The binder covers a patch of helices, strands and loops on the surface of a PaaI family thioesterase from Alphaproteobacteria. It is a minibinder of 75 residues, folded into three helices.

Target sequence: MNNSSQSAPPKIDVGKFLPIAIRENLGGAALSVDGDVAMLRYMPGEHLLNPVGIVFGGHIAGMIDDAAALITWFAGGKRPFATAQLSVNFLRAVKPGEALIAAAQLVGAGNRQAFVEVKLTREADGKPVATGSLVQTFTGDIRGDRTGEA

Starting binder: GMTKEERKEAAKEAAYEAMEELFDKYGDKLSDQSLVNYGSYLMLFAADDYGVPYTLELDEEDTEKFREIIAKKRQ

Here is the predicted structure of the unmutated complex.
């Protein structure tokens, strides 16, 4: 086989990273994907606060949904999906500037669904701030081109 | 074939090129820090494409390279 025409590296599909307001809003970065676990870091800004000065629970839930999407994409077969159910336990208040670590674990996946659990902890002391439990449904072309959308 | 180190360098170059494309599409809609954060995802997908493990914390060299690309594009 001639290899002269095959030297170009594969191009990353930038469409997988279509900007969404939630990602800009949440301050998240990917740390790793290893097996069935994804690790992410979130640095919430002051724009996420509720009136009493802690991070609004809806944004915490958004981080959990976002983290789950990453592991489901990579460990779930790189198939399009949508979140069907999200349950969150809020354990500790989060102040702005407190970095959070999400550990998202794909607990199981079949042909039609994935099951994910997420633990969100404060980076500084390792204390849990929230947990999440999700069901995601693998979809067709309608919404299936985007990973990471919450 | 390529060694693991060669694949890693190729993945980095692919991620840097993808940052330029991301900027071209969304640079006037995203903060510099948001673009750098998206750089972590670009590295993850590039590493996966080249079959190398990837753990982010972006080292200072990668972070600085993304910042250089962004700064040059905003000129």

All structures and outcomes here are computed, with each effect judged from predicted complexes rather than measured. Every mutation is in the binder, and each variant is compared with the parent, the best design up to that point.

## Variant 1

Problem: What does Tyr50His, in helix 2, do to the starting design?

Solution: It is predicted to weaken binding. Tyr50 rests against target Pro9, whereas the histidine variant cannot be placed reliably on the target. The smaller, more polar ring may be a poorer partner for proline.

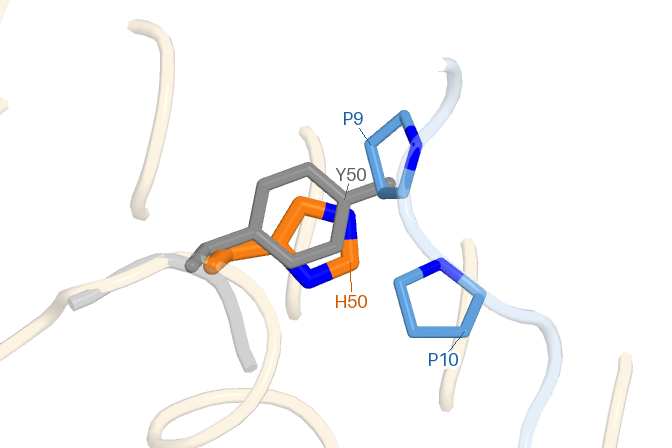
Tyr50His beside target Pro9 and Pro10, with the old side chain in gray, the new one in orange and target residues in blue. Only one of the repeated predictions is pictured each time, with dashes for its possible hydrogen bonds; only those that persist from model to model count as bonds in the text.

## Variant 2

Problem: How do Ala14Ser, Ser40Asp, Tyr41Phe and Glu57Trp fare together?

Solution: The modelled interaction gets much weaker, and no dependable pose emerges. In the parent, Ser40 hydrogen-bonds to the backbone of target Ala30, and Tyr41 lies against target Arg23, Ala29, Ala30, Leu40 and Leu70. Ala14 and Glu57 only graze the target. Burying an aspartate or losing the tyrosine hydroxyl could be costly, but neither is tested alone.

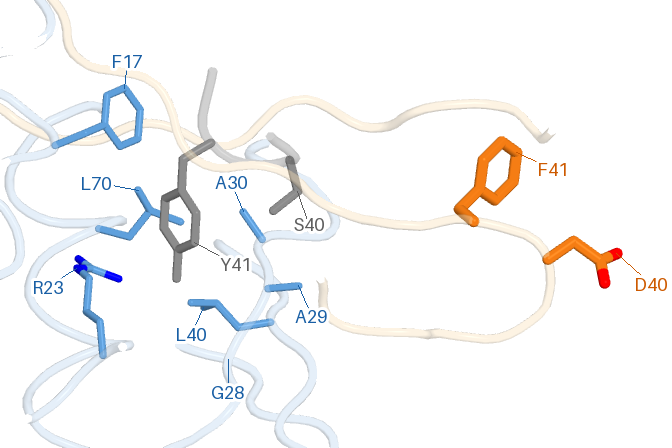
Tyr41Phe and Ser40Asp, laid onto the parent's pose, near target Arg23, Ala29, Ala30 and Leu70.

## Variant 3

Problem: What follows from combining Ala14Pro, Ala18Gly, Tyr54Leu and Leu56Arg?

Solution: This is a far poorer predicted binder, with an uncertain placement. In the parent, Ala18 meets target Ile12, while Tyr54 and Leu56 brush the target strand around Leu31. Proline and glycine both tend to destabilize helices, so helix 1 may suffer, though the cause cannot be singled out.

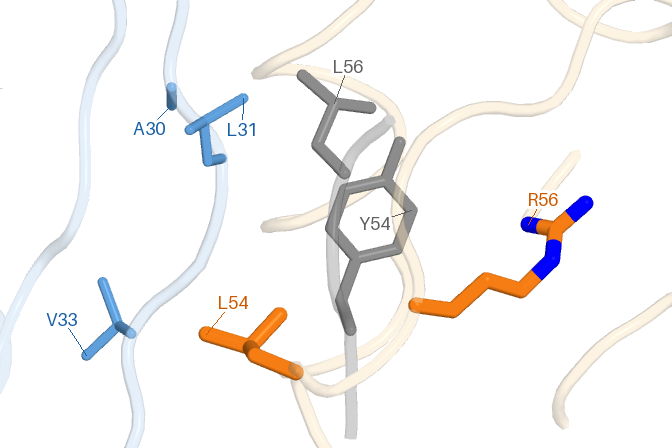
Tyr54Leu and Leu56Arg, laid onto the parent's pose, near target Ala30, Leu31 and Val33.

## Variant 4

Problem: What happens with Asn37Tyr and Leu42Met, both in helix 2?

Solution: The pair is predicted to weaken binding greatly, leaving the pose unresolved. Asn37 sits against target Gly28 and Ala29, and Leu42 skims target Ile12. A tyrosine may be too bulky so close to the strand, but the methionine could also contribute.

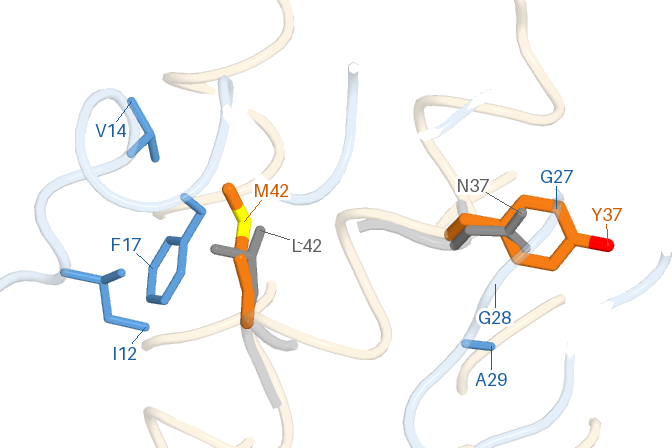
Asn37Tyr and Leu42Met near target Ile12, Phe17, Gly28 and Ala29.

## Variant 5

Problem: What is the effect of Phe45Arg in helix 2?

Solution: The modelled interaction gets far weaker. Phe45 nestles among target Phe17, Trp73 and Phe74, and with arginine there is no trustworthy pose. This aromatic cluster probably needs a nonpolar partner and accommodates a charge poorly.

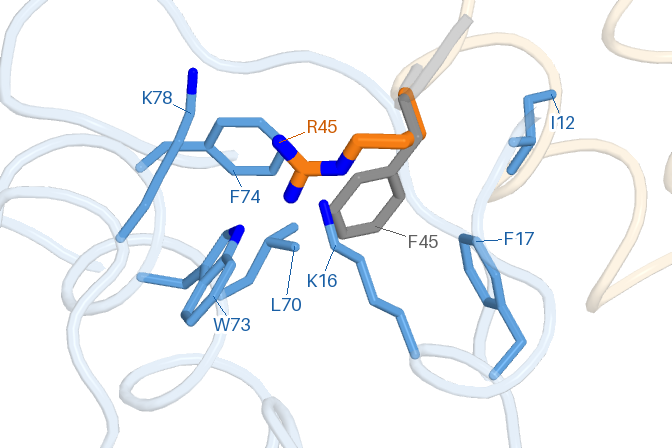
Phe45Arg, laid onto the parent's pose, among target Phe17, Trp73 and Phe74.

## Variant 6

Problem: How does Lys25Leu, in helix 1, compare with the parent?

Solution: It is predicted to strengthen binding, and becomes the new parent. Lys25 has no lasting contact, but leucine reaches target Val14, plausibly extending the hydrophobic interface. The binder also shifts: Tyr38 and Tyr41 gain target Ile22, while Glu17 loses its salt bridge to target Lys11 and Ser34 its hydrogen bond to target Glu24.

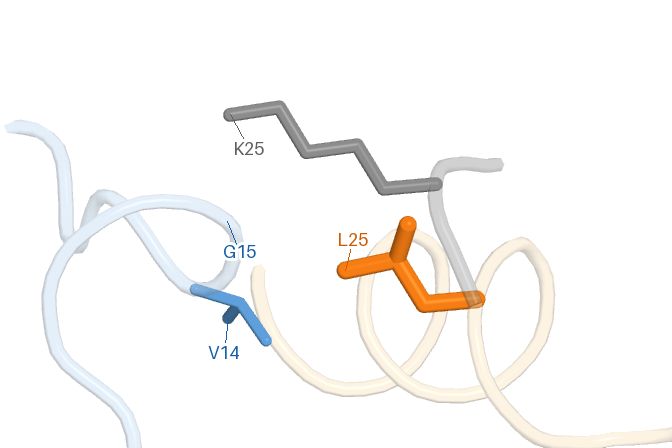
Lys25Leu beside target Val14 and Gly15.

## Variant 7

Problem: What do Glu6Arg in helix 1 and Tyr41Thr in helix 2 do together?

Solution: They give a much poorer predicted binder, which finds no convincing pose. Glu6 makes no consistent contact, whereas Tyr41 spans target Pro19, Ile22, Ala29, Ala30 and Leu40 and hydrogen-bonds to target Asp66. Threonine is too short to cover that area, making it the likelier, though unproven, cause.

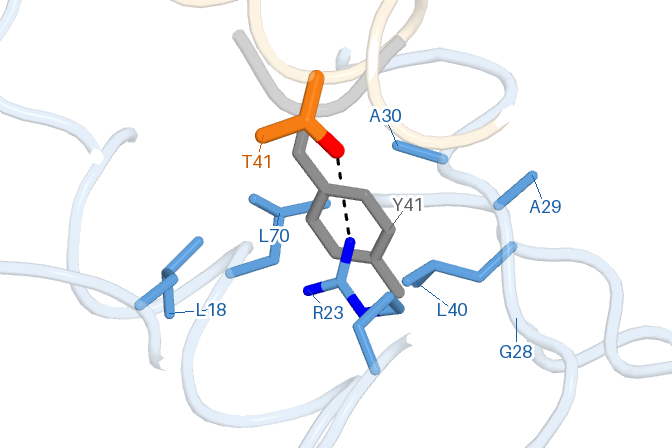
Tyr41Thr near target Arg23, Ala29, Ala30, Leu40 and Leu70.

## Variant 8

Problem: What comes of Glu17Lys, Pro53Lys, Leu56Pro and Asp59Asn?

Solution: The modelled interaction gets stronger, and all four are carried forward. None of the old residues holds a regular contact in the parent. Now Lys53, in the loop before helix 3, forms a salt bridge with target Asp34, and Asn59 hydrogen-bonds to the backbone of target Ala30. Pro56 grazes target Leu31 and Ser32, and Lys17 stays free. The new polar contacts may outweigh some packing lost elsewhere, but the credit belongs to the group.

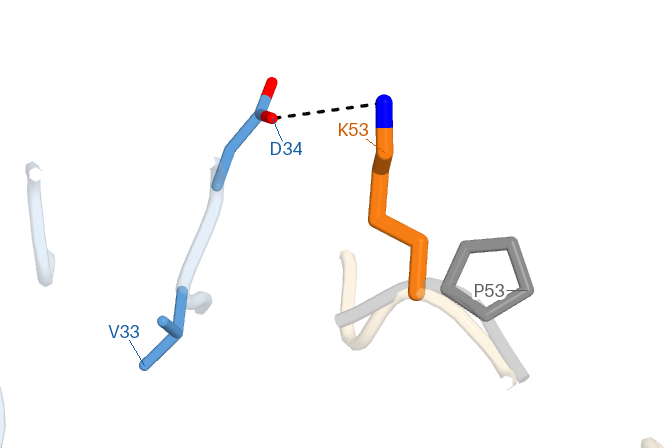
Pro53Lys beside target Val33 and Asp34.

## Variant 9

Problem: Does Ala46Trp, in helix 2, alter the prediction?

Solution: Predicted binding is about the same, so the parent stays. Alanine hardly reaches target Ile12, while tryptophan leans on it, and other contacts come and go. There seems to be room for bulk here, but no reward.

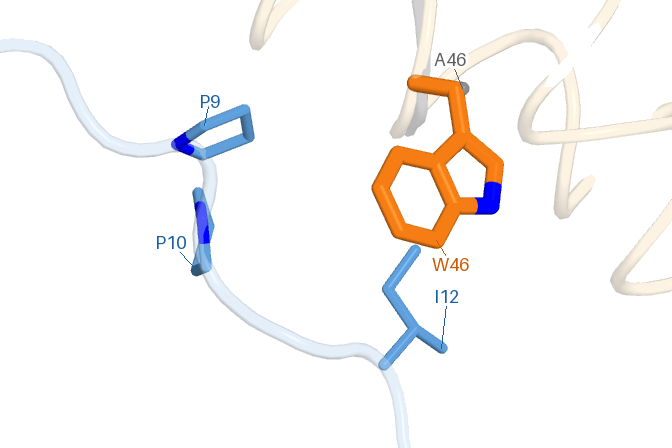
Ala46Trp near target Pro9, Pro10 and Ile12.

## Variant 10

Problem: How does the binder respond to Ala14Pro, Ser40Asp, Phe45Tyr and Tyr50His?

Solution: The set is predicted to weaken binding sharply, and the pose becomes unreliable. It changes the binder's partners for target Ala30 (Ser40), the aromatic cluster (Phe45), and Pro9 and Pro10 (Tyr50), and puts proline into helix 1. Tyr50His was unfavorable alone in the starting design, but the shares of this loss are unknown.

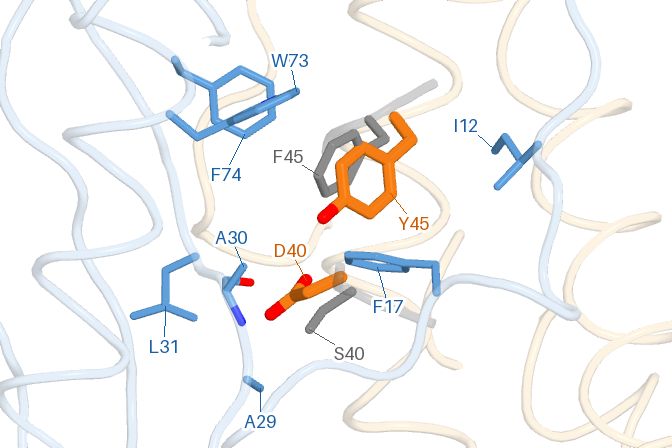
Phe45Tyr and Ser40Asp, laid onto the parent's pose, near target Phe17, Ala30, Trp73 and Phe74.

## Variant 11

Problem: What does Tyr38Gln change in helix 2?

Solution: It yields a better predicted binder and is kept. Tyr38 hydrogen-bonds to the backbone of target Val14 and Phe17 and covers the stretch from Phe17 to Ile22; glutamine instead touches target Leu18 and Ile20. Meanwhile Ser34 regains its hydrogen bond to target Glu24, and Tyr41 returns to target Arg23. The slimmer side chain may let its neighbors settle better.

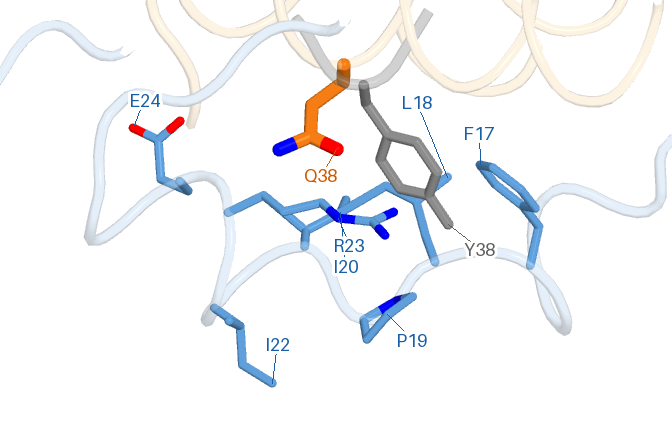
Tyr38Gln near target Phe17, Leu18, Pro19, Ile20 and Ile22.

## Variant 12

Problem: What happens when Lys17Glu restores the original residue in helix 1?

Solution: The modelled interaction is essentially unchanged, and the mutation is not kept. Glutamate forms a salt bridge with target Lys11 that lysine cannot, while Ala46 slips off target Ile12. Such a bridge may be worth little if water competes for both charges.

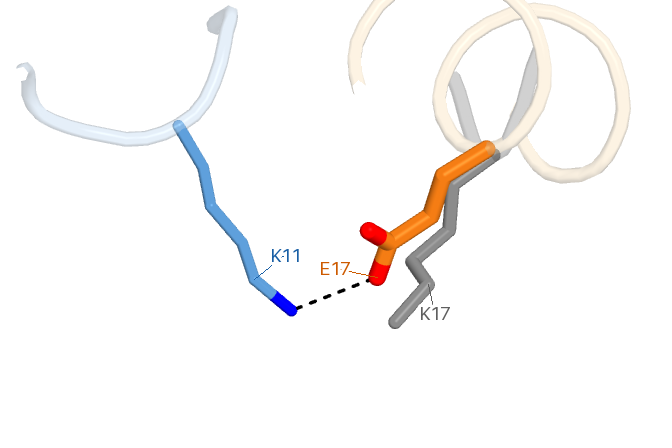
Lys17Glu beside target Lys11.

## Variant 13

Problem: How do Leu30Met, in the first loop, and Pro56Leu, in helix 3, fare?

Solution: The variant is a comparable predicted binder, and the parent remains. Met30 keeps leucine's contact with target Glu24 and adds target Ile20. Residue 56 trades target Ser32 for Leu31. Both sites appear tolerant of these nonpolar swaps, unless their effects cancel.

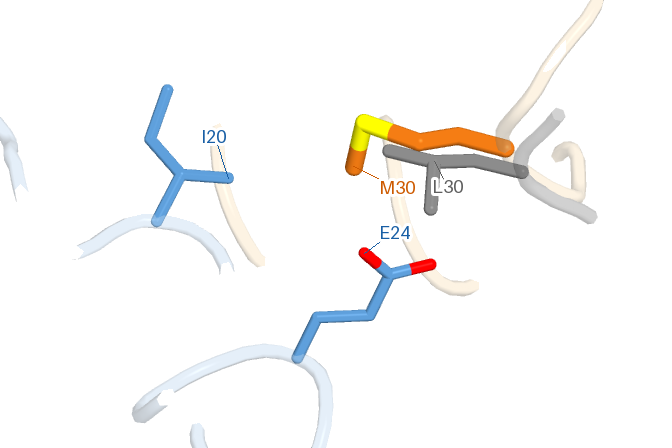
Leu30Met near target Ile20 and Glu24.

## Variant 14

Problem: What is the result of Asp49Glu in helix 2?

Solution: Predicted binding holds level, so Asp49 stays. Aspartate only brushes target Pro10, and glutamate makes no persistent contact. The charge is preserved, and there is apparently little to lose.

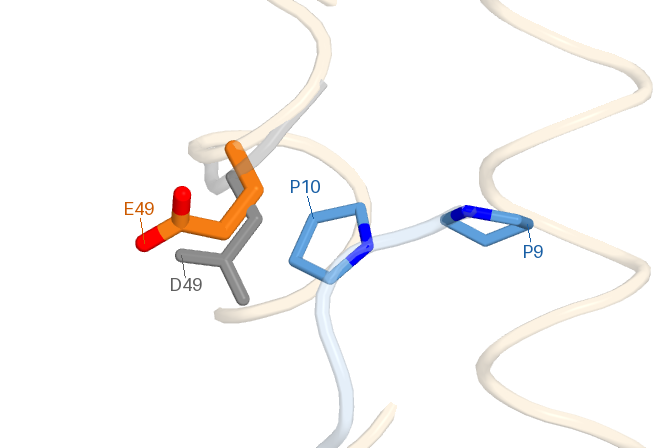
Asp49Glu near target Pro9 and Pro10.

## Variant 15

Problem: What do Ser40Met and Leu42Glu do in helix 2?

Solution: The modelled interaction gets much weaker. Met40 lies against target Ala29 and Ala30 but lacks serine's hydrogen bond to the Ala30 backbone. Glu42 gives up leucine's contact with target Phe17 and brings a charge next to target Ile12. Either change could explain the loss.

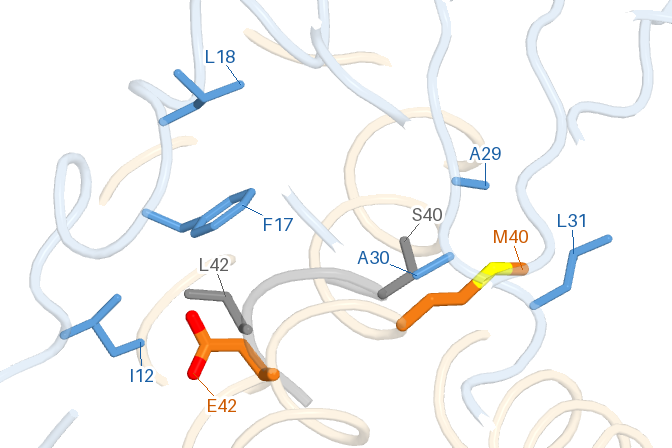
Ser40Met and Leu42Glu near target Ile12, Phe17, Ala29 and Ala30.

## Variant 16

Problem: What does Leu42Pro do by itself?

Solution: It is predicted to weaken binding greatly. Proline loses leucine's contact with target Phe17 and scarcely reaches target Ile12. The binder shifts, and Tyr41 and Tyr54 lose hydrogen bonds to the backbone of target Ala29 and Ala30, respectively. Proline probably distorts helix 2 as well as removing packing.

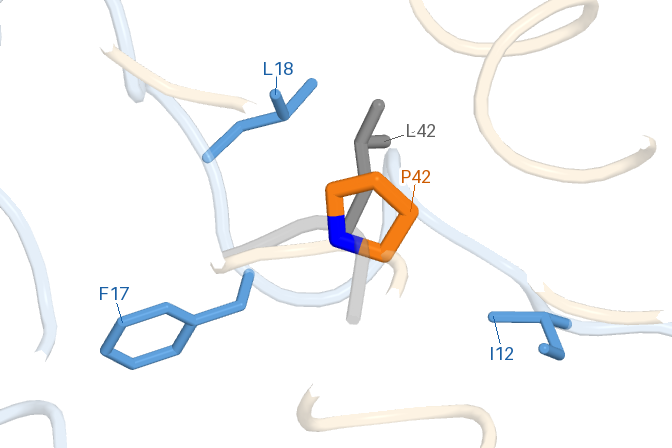
Leu42Pro near target Ile12, Phe17 and Leu18.

## Variant 17

Problem: What comes of pairing Lys17Glu with Asp62Ser in helix 3?

Solution: The pair is predicted to strengthen binding, and this variant becomes the parent. Glu17 again forms a salt bridge with target Lys11, but that mutation alone made no difference in variant 12. This points to Asp62Ser or the combination. Neither residue at 62 steadily touches the target, so the contacts do not explain the gain.

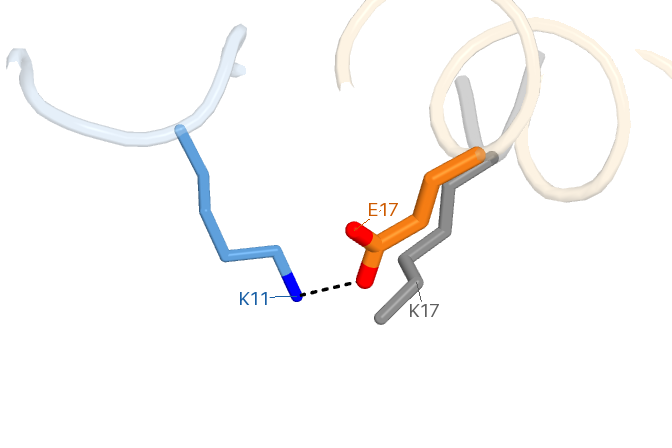
Lys17Glu next to target Lys11.

## Variant 18

Problem: How does Glu17Gln compare with the parent?

Solution: It is an equivalent predicted binder, and Glu17 is retained. Neutral glutamine loses the salt bridge to target Lys11, while Gln38 picks up target Ile20. As in variant 12, the bridge seems to matter little.

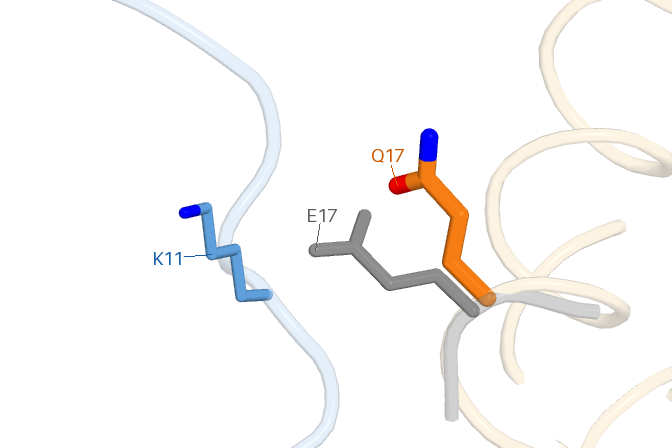
Glu17Gln beside target Lys11.

## Variant 19

Problem: What is the effect of Tyr26Thr in helix 1?

Solution: The modelled interaction stays much as it was, and the parent stands. Tyr26 rests on target Pro19, whereas threonine meets target Leu18, as does Leu25. This repacking may compensate for the missing ring.

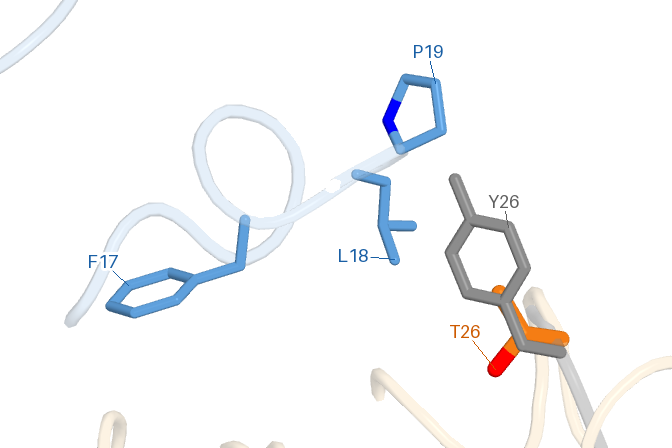
Tyr26Thr near target Phe17, Leu18 and Pro19.

## What the target wants

The best design is variant 17, a far better predicted binder than the start, with a confidently modelled interface. It carries Lys25Leu, Tyr38Gln, Pro53Lys, Leu56Pro, Asp59Asn and Asp62Ser.

Final binder: GMTKEERKEAAKEAAYEAMEELFDLYGDKLSDQSLVNQGSYLMLFAADDYGVKYTPELNEESTEKFREIIAKKRQ

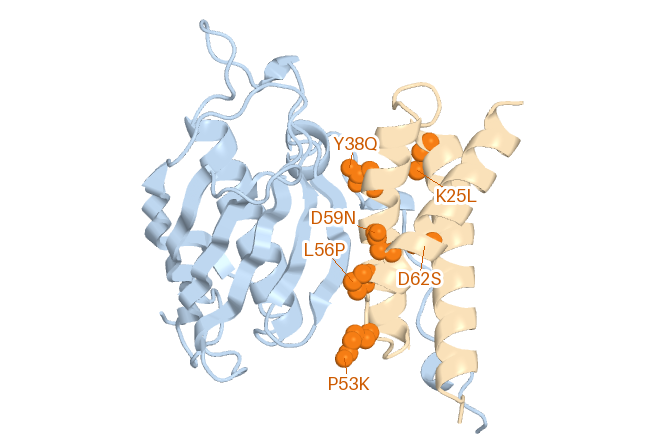
The final complex, with the target in pale blue, the binder in pale orange and side chains that differ from the start as orange spheres.

The predictions favor a largely nonpolar face on binder helix 2: Phe45 against target Phe17 and Phe74, Leu42 against target Phe17, Tyr41 across target Arg23, Ala29, Ala30 and Leu70, and Tyr50 on target Pro9. They also favor leucine at binder position 25, beside target Val14, and glutamine over tyrosine at 38.

Along the target strand, the preferred design uses polar partners. Binder Ser40, Tyr54 and Asn59 hydrogen-bond to the backbone of target Ala30, and Lys53 pairs with target Asp34, although none is tested alone. Binder positions 17, 26, 46 and 49 tolerate the single changes tried.

The predictions argue against arginine at binder position 45, proline at 42 and histidine at 50. Replacing Asn37, Ser40 or Tyr41 also looks risky, though that evidence comes only from combined mutations.